# Mutating a minibinder against a Rhodanobacter N-acetyltransferase

The binder covered a surface of β-strands, loops and neighboring helices on a GNAT superfamily N-acetyltransferase from an unclassified Rhodanobacter. All structures and outcomes here were predicted, and no affinity was measured.

Target sequence: MSSSTIREQTAAPHEFPVVPDDHWVERLHDGSYVLIRQLRQEDRAREIEFIRRLSPDSRRARFLSEFREPSPALVDQMMTVDGDRSAAFVALVHDDGTLREIGISRYGATSEPDTGECAISVADDWQRRGLGTILMRRAMGMALRHGYRRMISLDAASNDTMHHFTHRLGFSRCTDPDDGTQVIHSIDLVGA

Starting binder, 64 residues: MKKFRKEIKEIISAVALMLREDDEDIFGMSAEQIFEKYKDSPKFRKALKKLIGDPEIFDKIFKN

Co-folded model of the target and the binder:
Amino acid sequence: MSSSTIREQTAAPHEFPVVPDDHWVERLHDGSYVLIRQLRQEDRAREIEFIRRLSPDSRRARFLSEFREPSPALVDQMMTVDGDRSAAFVALVHDDGTLREIGISRYGATSEPDTGECAISVADDWQRRGLGTILMRRAMGMALRHGYRRMISLDAASNDTMHHFTHRLGFSRCTDPDDGTQVIHSIDLVGA
Amino acid sequence: MKKFRKEIKEIISAVALMLREDDEDIFGMSAEQIFEKYKDSPKFRKALKKLIGDPEIFDKIFKN
């Protein structure tokens, strides 16, 4: 089935209106509330500050590299989504008159046409409250609607937090045959 | 009628969307109109207070 066929199907039943469902509020396990929506170009500064606020361990887990400042090229890459083959969802909280990003999930294309690759980051002080699940389910749901049938995540083999997180979501885990320091987490979106 | 900063408008709209019943239609309403509709709702005030966090900013939203 082509991705265009999936886009012509009916919207999810009666949780939200089909046309302008562009943001919503979610309640986390600790009772706090967060705003969820798709990434917009206006979020560039929010994304930079989010990356800066991550702990070194969280940055390393997400980007598999060491840095304190995200390069302009990295930020450009993260801000590049087309809303179809790639998309991102941000979680925002109010902070001193503005909105601050505390989490992001995304998916993008791979060399396999029906397989998307996802990534997720949650600010260290916002972890373990259910936010990661909310963000990942939004990304997976959109990827499915846009024709992806499978989702993968490439993660460090030592990343136990990601292993437990993906396991709770129903991902399978296997070793990366090209790199023993990494694992591939995978899920079939159609059966999920 | 109050005028809200862009980020407060987004929060107001999102909270109202979360709380509305299926037969309520807020589509096309400004954040100011939505605020007038829901400002006396305890559920709306509670959710808005939790999302704003800052008690001074929250209180200013309800002042004339």

The starting binder, which had no reliable pose on the target, served as the first lead. Each trial mutated the current lead and was compared with it.

## Helix 1 and the surface facing it

Trial 1 made E10D and M18E in helix 1, where the uncertain pose left the original contacts unknown. Recognition of the target was predicted to deteriorate. The variant had no reliable pose either, so contacts offered no explanation.

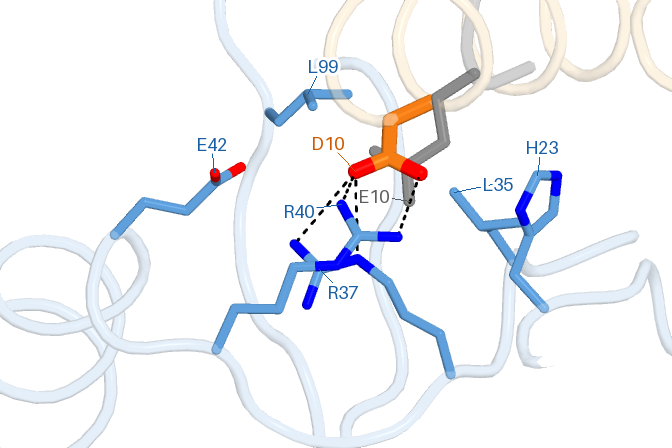
E10D near target His23, Arg37 and Arg40, with the old side chain gray, the new one orange and target residues blue. Throughout, dashed lines are the polar contacts of just the one model drawn; the discussion ignores those that don't recur across predictions.

Trial 2 combined K6R and E10T, again at helix 1 positions without known partners. When these were modeled, the complex was destabilized. The pair kept a positive charge and removed a negative one, but the pose remained too uncertain to interpret.

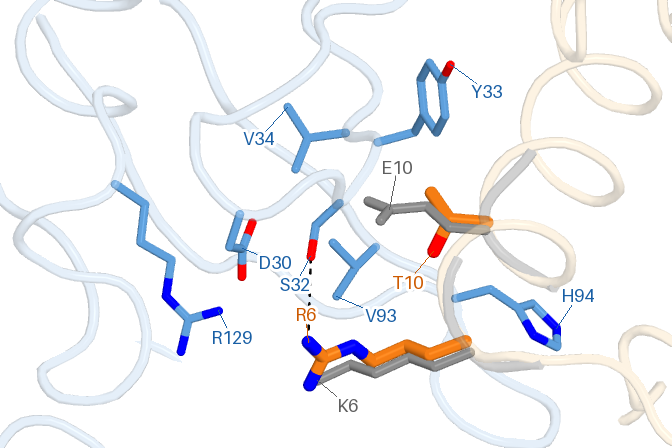
E10T and K6R with target Tyr33, Val34 and His94, the old binder overlaid on the new pose.

Trial 3 made E10M and A14G in helix 1 and I52Y in helix 3, none with established contacts. This variant was predicted to bind more loosely. Glycine can weaken a helix, though no dependable pose emerged to support that explanation.

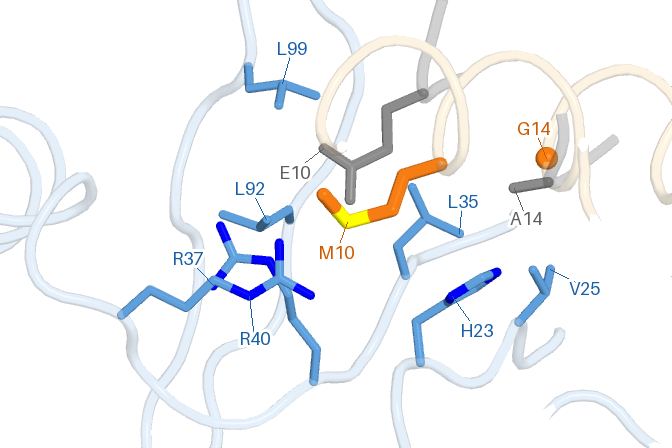
E10M and A14G near target His23, Leu35 and Arg37.

Trial 4 paired E7D in helix 1 with F27K in a loop, and neither old residue had known partners. Predicted binding went up sharply, making this the current lead. A well-defined pose appeared, in which binder Asp7 formed a salt bridge with target Arg46, lay against Thr98 and Leu99, and hydrogen-bonded to the Leu99 backbone. Binder Lys27 made no lasting contact. The shorter acid probably fitted this spot well, although the two mutations were not separated.

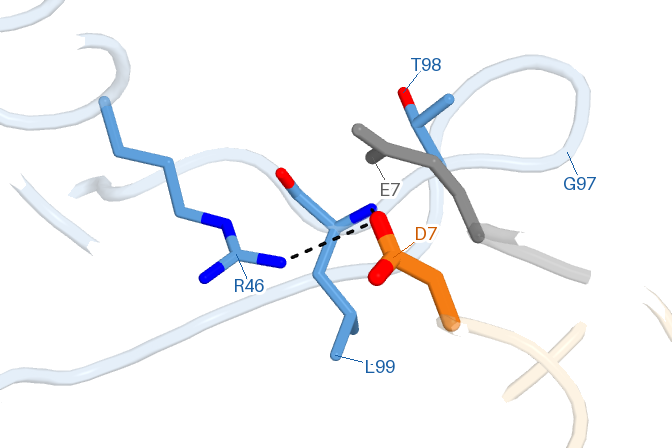
E7D with target Arg46, Thr98 and Leu99.

Trial 5 introduced E10D and L17S. Binder Glu10 had formed salt bridges with target Arg37 and Arg40, hydrogen-bonded to His23, and rested against His23, Leu35, Arg37 and Leu99, despite the like charge of nearby Glu42. Binder Leu17 had touched target Val19 and His23. The result was a large decline in predicted binding. Asp10 kept the Arg40 bridge and contact with His23 but lost the Arg37 bridge and the hydrogen bond. Ser17 only grazed His23, and binder Arg5 left target Gly97. Both replacements were probably too short to maintain the original interactions.

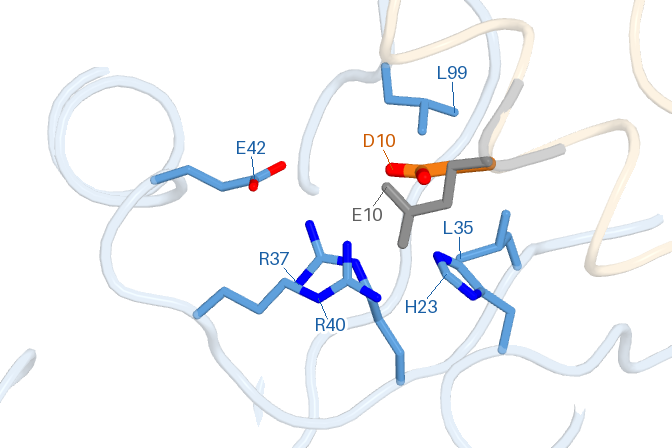
E10D with target His23, Arg37 and Arg40.

## Helix 1 and the binder's loops

Trial 6 made K3N in a loop and A16G in helix 1, at positions with no persistent target contact. In silico, affinity improved, and the variant became the current lead. Neither new residue engaged the target, so contacts did not explain the gain.

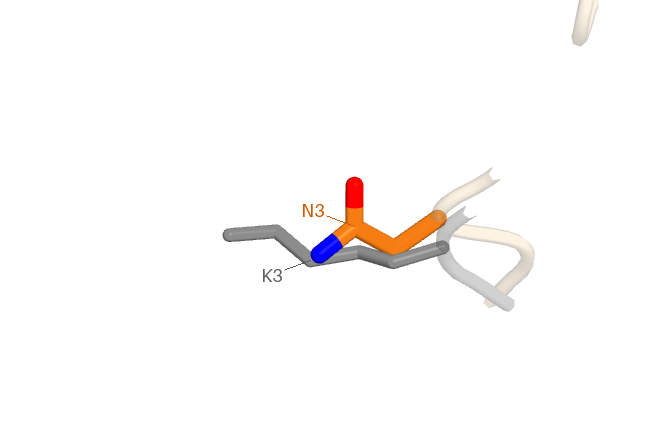
K3N, with no target residue close enough to be drawn.

Trial 7 combined E10M, at the glutamate bridging target Arg37 and Arg40, with S30L, at a loop serine that brushed target Val18. Recognition was predicted to deteriorate severely, and the pose became unreliable. Methionine has ample length but cannot form salt bridges, which suggested that position 10 also needed charge. S30L may have contributed.

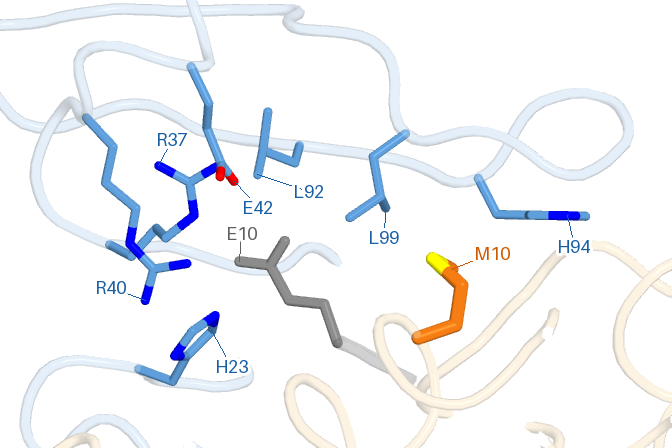
E10M overlaid on the earlier pose, with target His23, Arg37 and Arg40.

Trial 8 made R5T, V15F and L17M. Binder Arg5 had lain against target Gly97, Val15 had grazed Val25, and Leu17 had touched Val19. In the model, the stability of the complex was essentially unaffected, and the lead was kept. The pose shifted, bringing Phe15 against target Val25 and Met17 against Trp24, while Thr5 had no steady partner. Binder Ser13 gained a hydrogen bond to target His23 as Glu10 lost its own. Binder Ala14 and Ala47 picked up packing, while Met18 and Leu51 gave some up. The gains and losses apparently canceled.

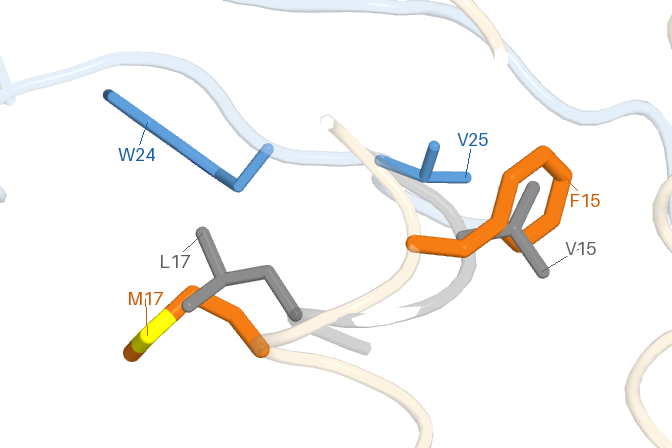
L17M and V15F with target Trp24 and Val25, the old binder overlaid on the new pose.

## Helix 3 on the strands, alongside helix 1

Trial 9 made D7E, L51Q and I52V. Binder Asp7 had paired with target Arg46, and Leu51 had sat on strand residues Val25, Tyr33 and Val34. Binder Ile52 had leaned on target His94 and hydrogen-bonded to it through the backbone. The variant was predicted to bind far more loosely and had no dependable pose. A polar glutamine on a hydrophobic patch and a longer acid at position 7 were both plausible causes.

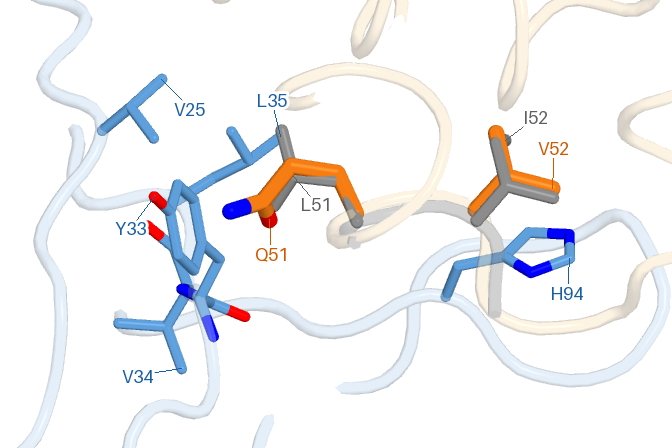
L51Q and I52V overlaid on the earlier pose, with target Val25, Tyr33, Val34 and His94.

Trial 10 paired I8V, at a residue that only skimmed target His94 and Gly97, with L51N, at the leucine covering the strands. Predicted binding went down steeply, leaving no reliable pose. Given how little binder Ile8 had touched, the likelier cause was placing a polar amide against greasy side chains.

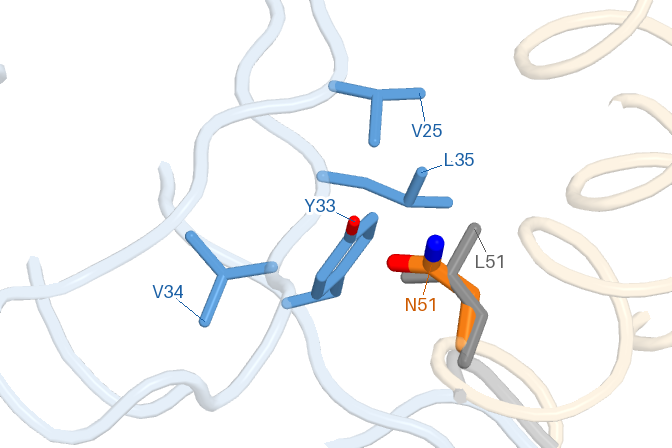
L51N overlaid on the earlier pose, with target Val25, Tyr33 and Val34.

Trial 11 introduced M18A, K46E and A47L. Binder Met18 had rested on target Val25, Lys46 had no stable contact, and Ala47 had just reached target Tyr33. Predicted binding improved, and this variant became the current lead. Ala18 still touched Val25, Glu46 remained unengaged, and Leu47 packed against both Val25 and Tyr33. Fuller coverage of the hydrophobic patch probably helped, though no mutation was tested alone.

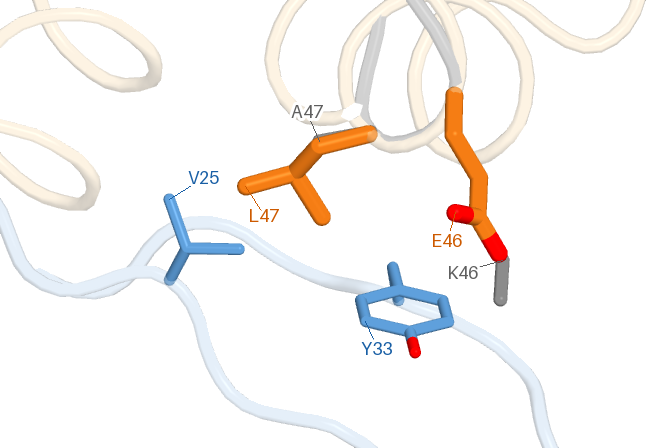
A47L and K46E with target Val25 and Tyr33, the old binder overlaid on the new pose.

Trial 12 combined E10R and I52M, replacing the binder's partner for target Arg37 and Arg40 and one of its contacts with His94. In silico, affinity declined greatly, and no credible pose remained. An arginine facing two arginines would likely be repelled, while the effect of Met52 was unresolved.

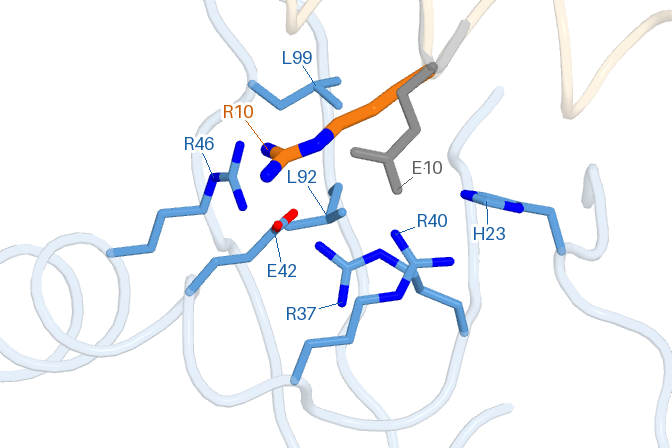
E10R overlaid on the earlier pose, with target Arg37, Arg40 and Glu42.

Trial 13 made E10R and L51Q, at the same glutamate and at the leucine on target Val25, Tyr33 and Val34. Recognition was predicted to deteriorate drastically. The pose was again uncertain, and either charge reversal or lost hydrophobic packing could have been responsible.

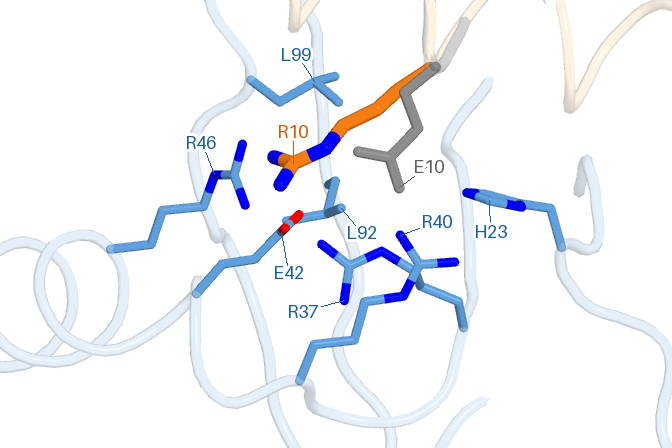
E10R overlaid on the earlier pose, with target His23, Arg37 and Arg40.

Trial 14 paired L47A and I52L, where binder Leu47 had covered target Val25 and Tyr33 and Ile52 had met His94. When these were modeled, the complex was destabilized. Leu52 kept both the packing and the backbone hydrogen bond, whereas Ala47 made no lasting contact. This pointed to lost bulk at position 47 as the likelier cause.

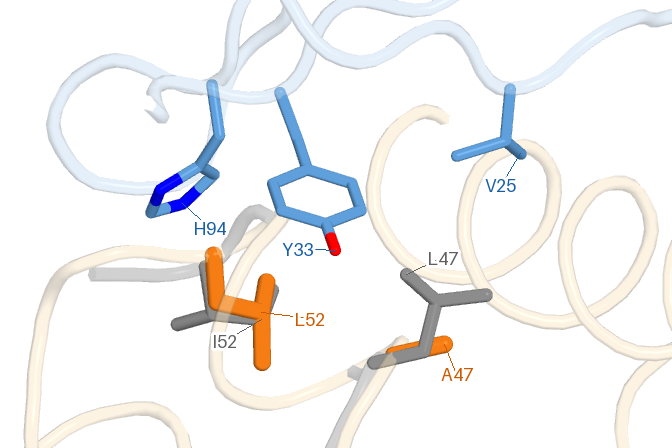
I52L and L47A with target Val25, Tyr33 and His94.

Trial 15 made E10R, D22L and L47M. Binder Glu10 had held its two salt bridges, the loop residue Asp22 had brushed target Arg7, and Leu47 had lain on Val25 and Tyr33. The variant was predicted to bind much more loosely and could not be placed reliably. Repulsion at position 10 was again the main suspect, so little was learned about the other two mutations.

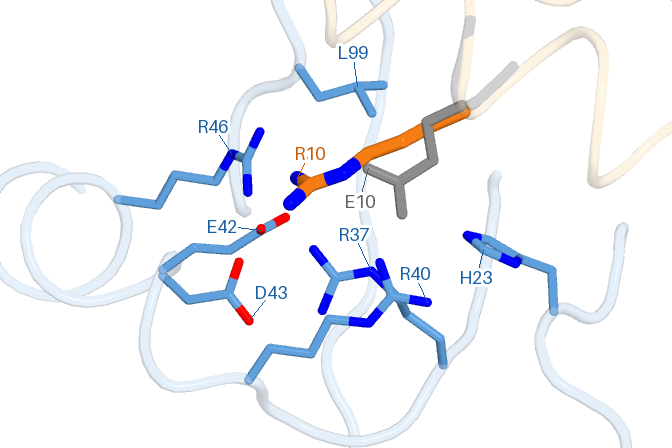
E10R overlaid on the earlier pose, with target Arg37, Arg40 and Arg46.

Trial 16 combined L47K and K50A, at two residues that had packed against target Tyr33, with Leu47 also reaching Val25. Predicted binding went down. Ala50 kept its Tyr33 contact, but Lys47 only grazed the ring and no longer met Val25. A flexible, charged side chain probably covered this patch less well than leucine.

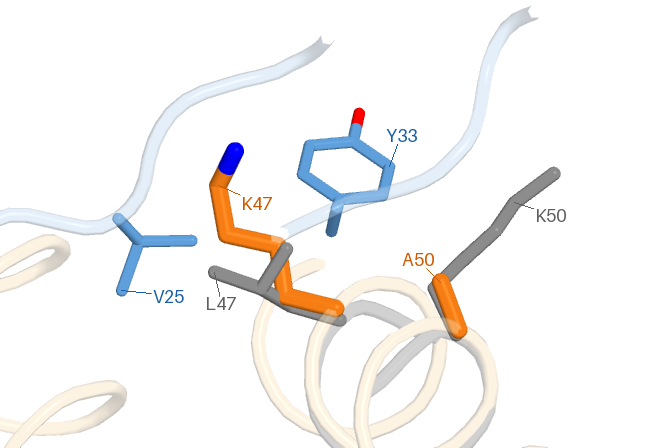
L47K and K50A with target Val25 and Tyr33.

## The interface as a whole

The best design came from trial 11 and carried K3N, E7D, A16G, M18A, F27K, K46E and A47L. It had a well-defined modeled interface and was predicted to bind far better than the starting binder.

Its sequence: MKNFRKDIKEIISAVGLALREDDEDIKGMSAEQIFEKYKDSPKFRELLKKLIGDPEIFDKIFKN

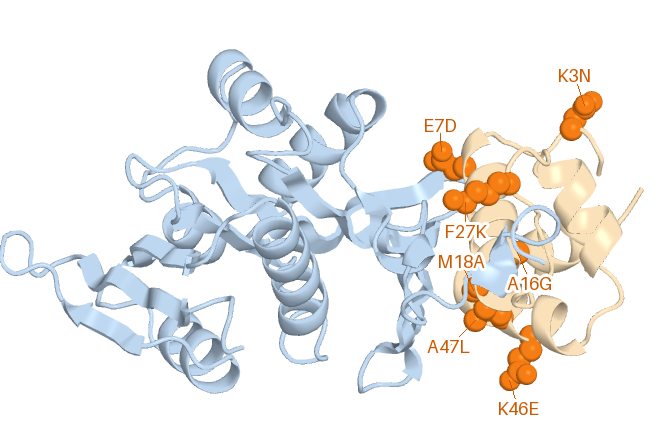
The final complex, with the target pale blue, the binder pale orange and side chains differing from the start as orange spheres.

Because mutations always came in groups, the preferences at individual positions remained inferences. On helix 1, the predictions favored two acids of different lengths: Asp7 for target Arg46 and the Leu99 backbone, and Glu10 for target Arg37, Arg40 and His23. Binder Lys6 and Arg20 added salt bridges to target Glu42 and Asp21, while Ile11, Ala14, Leu17 and Ala18 supplied nonpolar packing.

On helix 3, the predictions favored leucines at positions 47 and 51 over the patch formed by target Val25, Tyr33 and Val34. Binder Ile52 met target His94, and leucine there preserved the same contacts. The changes to avoid, according to the predictions, were a shorter, neutral or positive residue at binder position 10, a polar amide at 51, and a small or charged side chain at 47.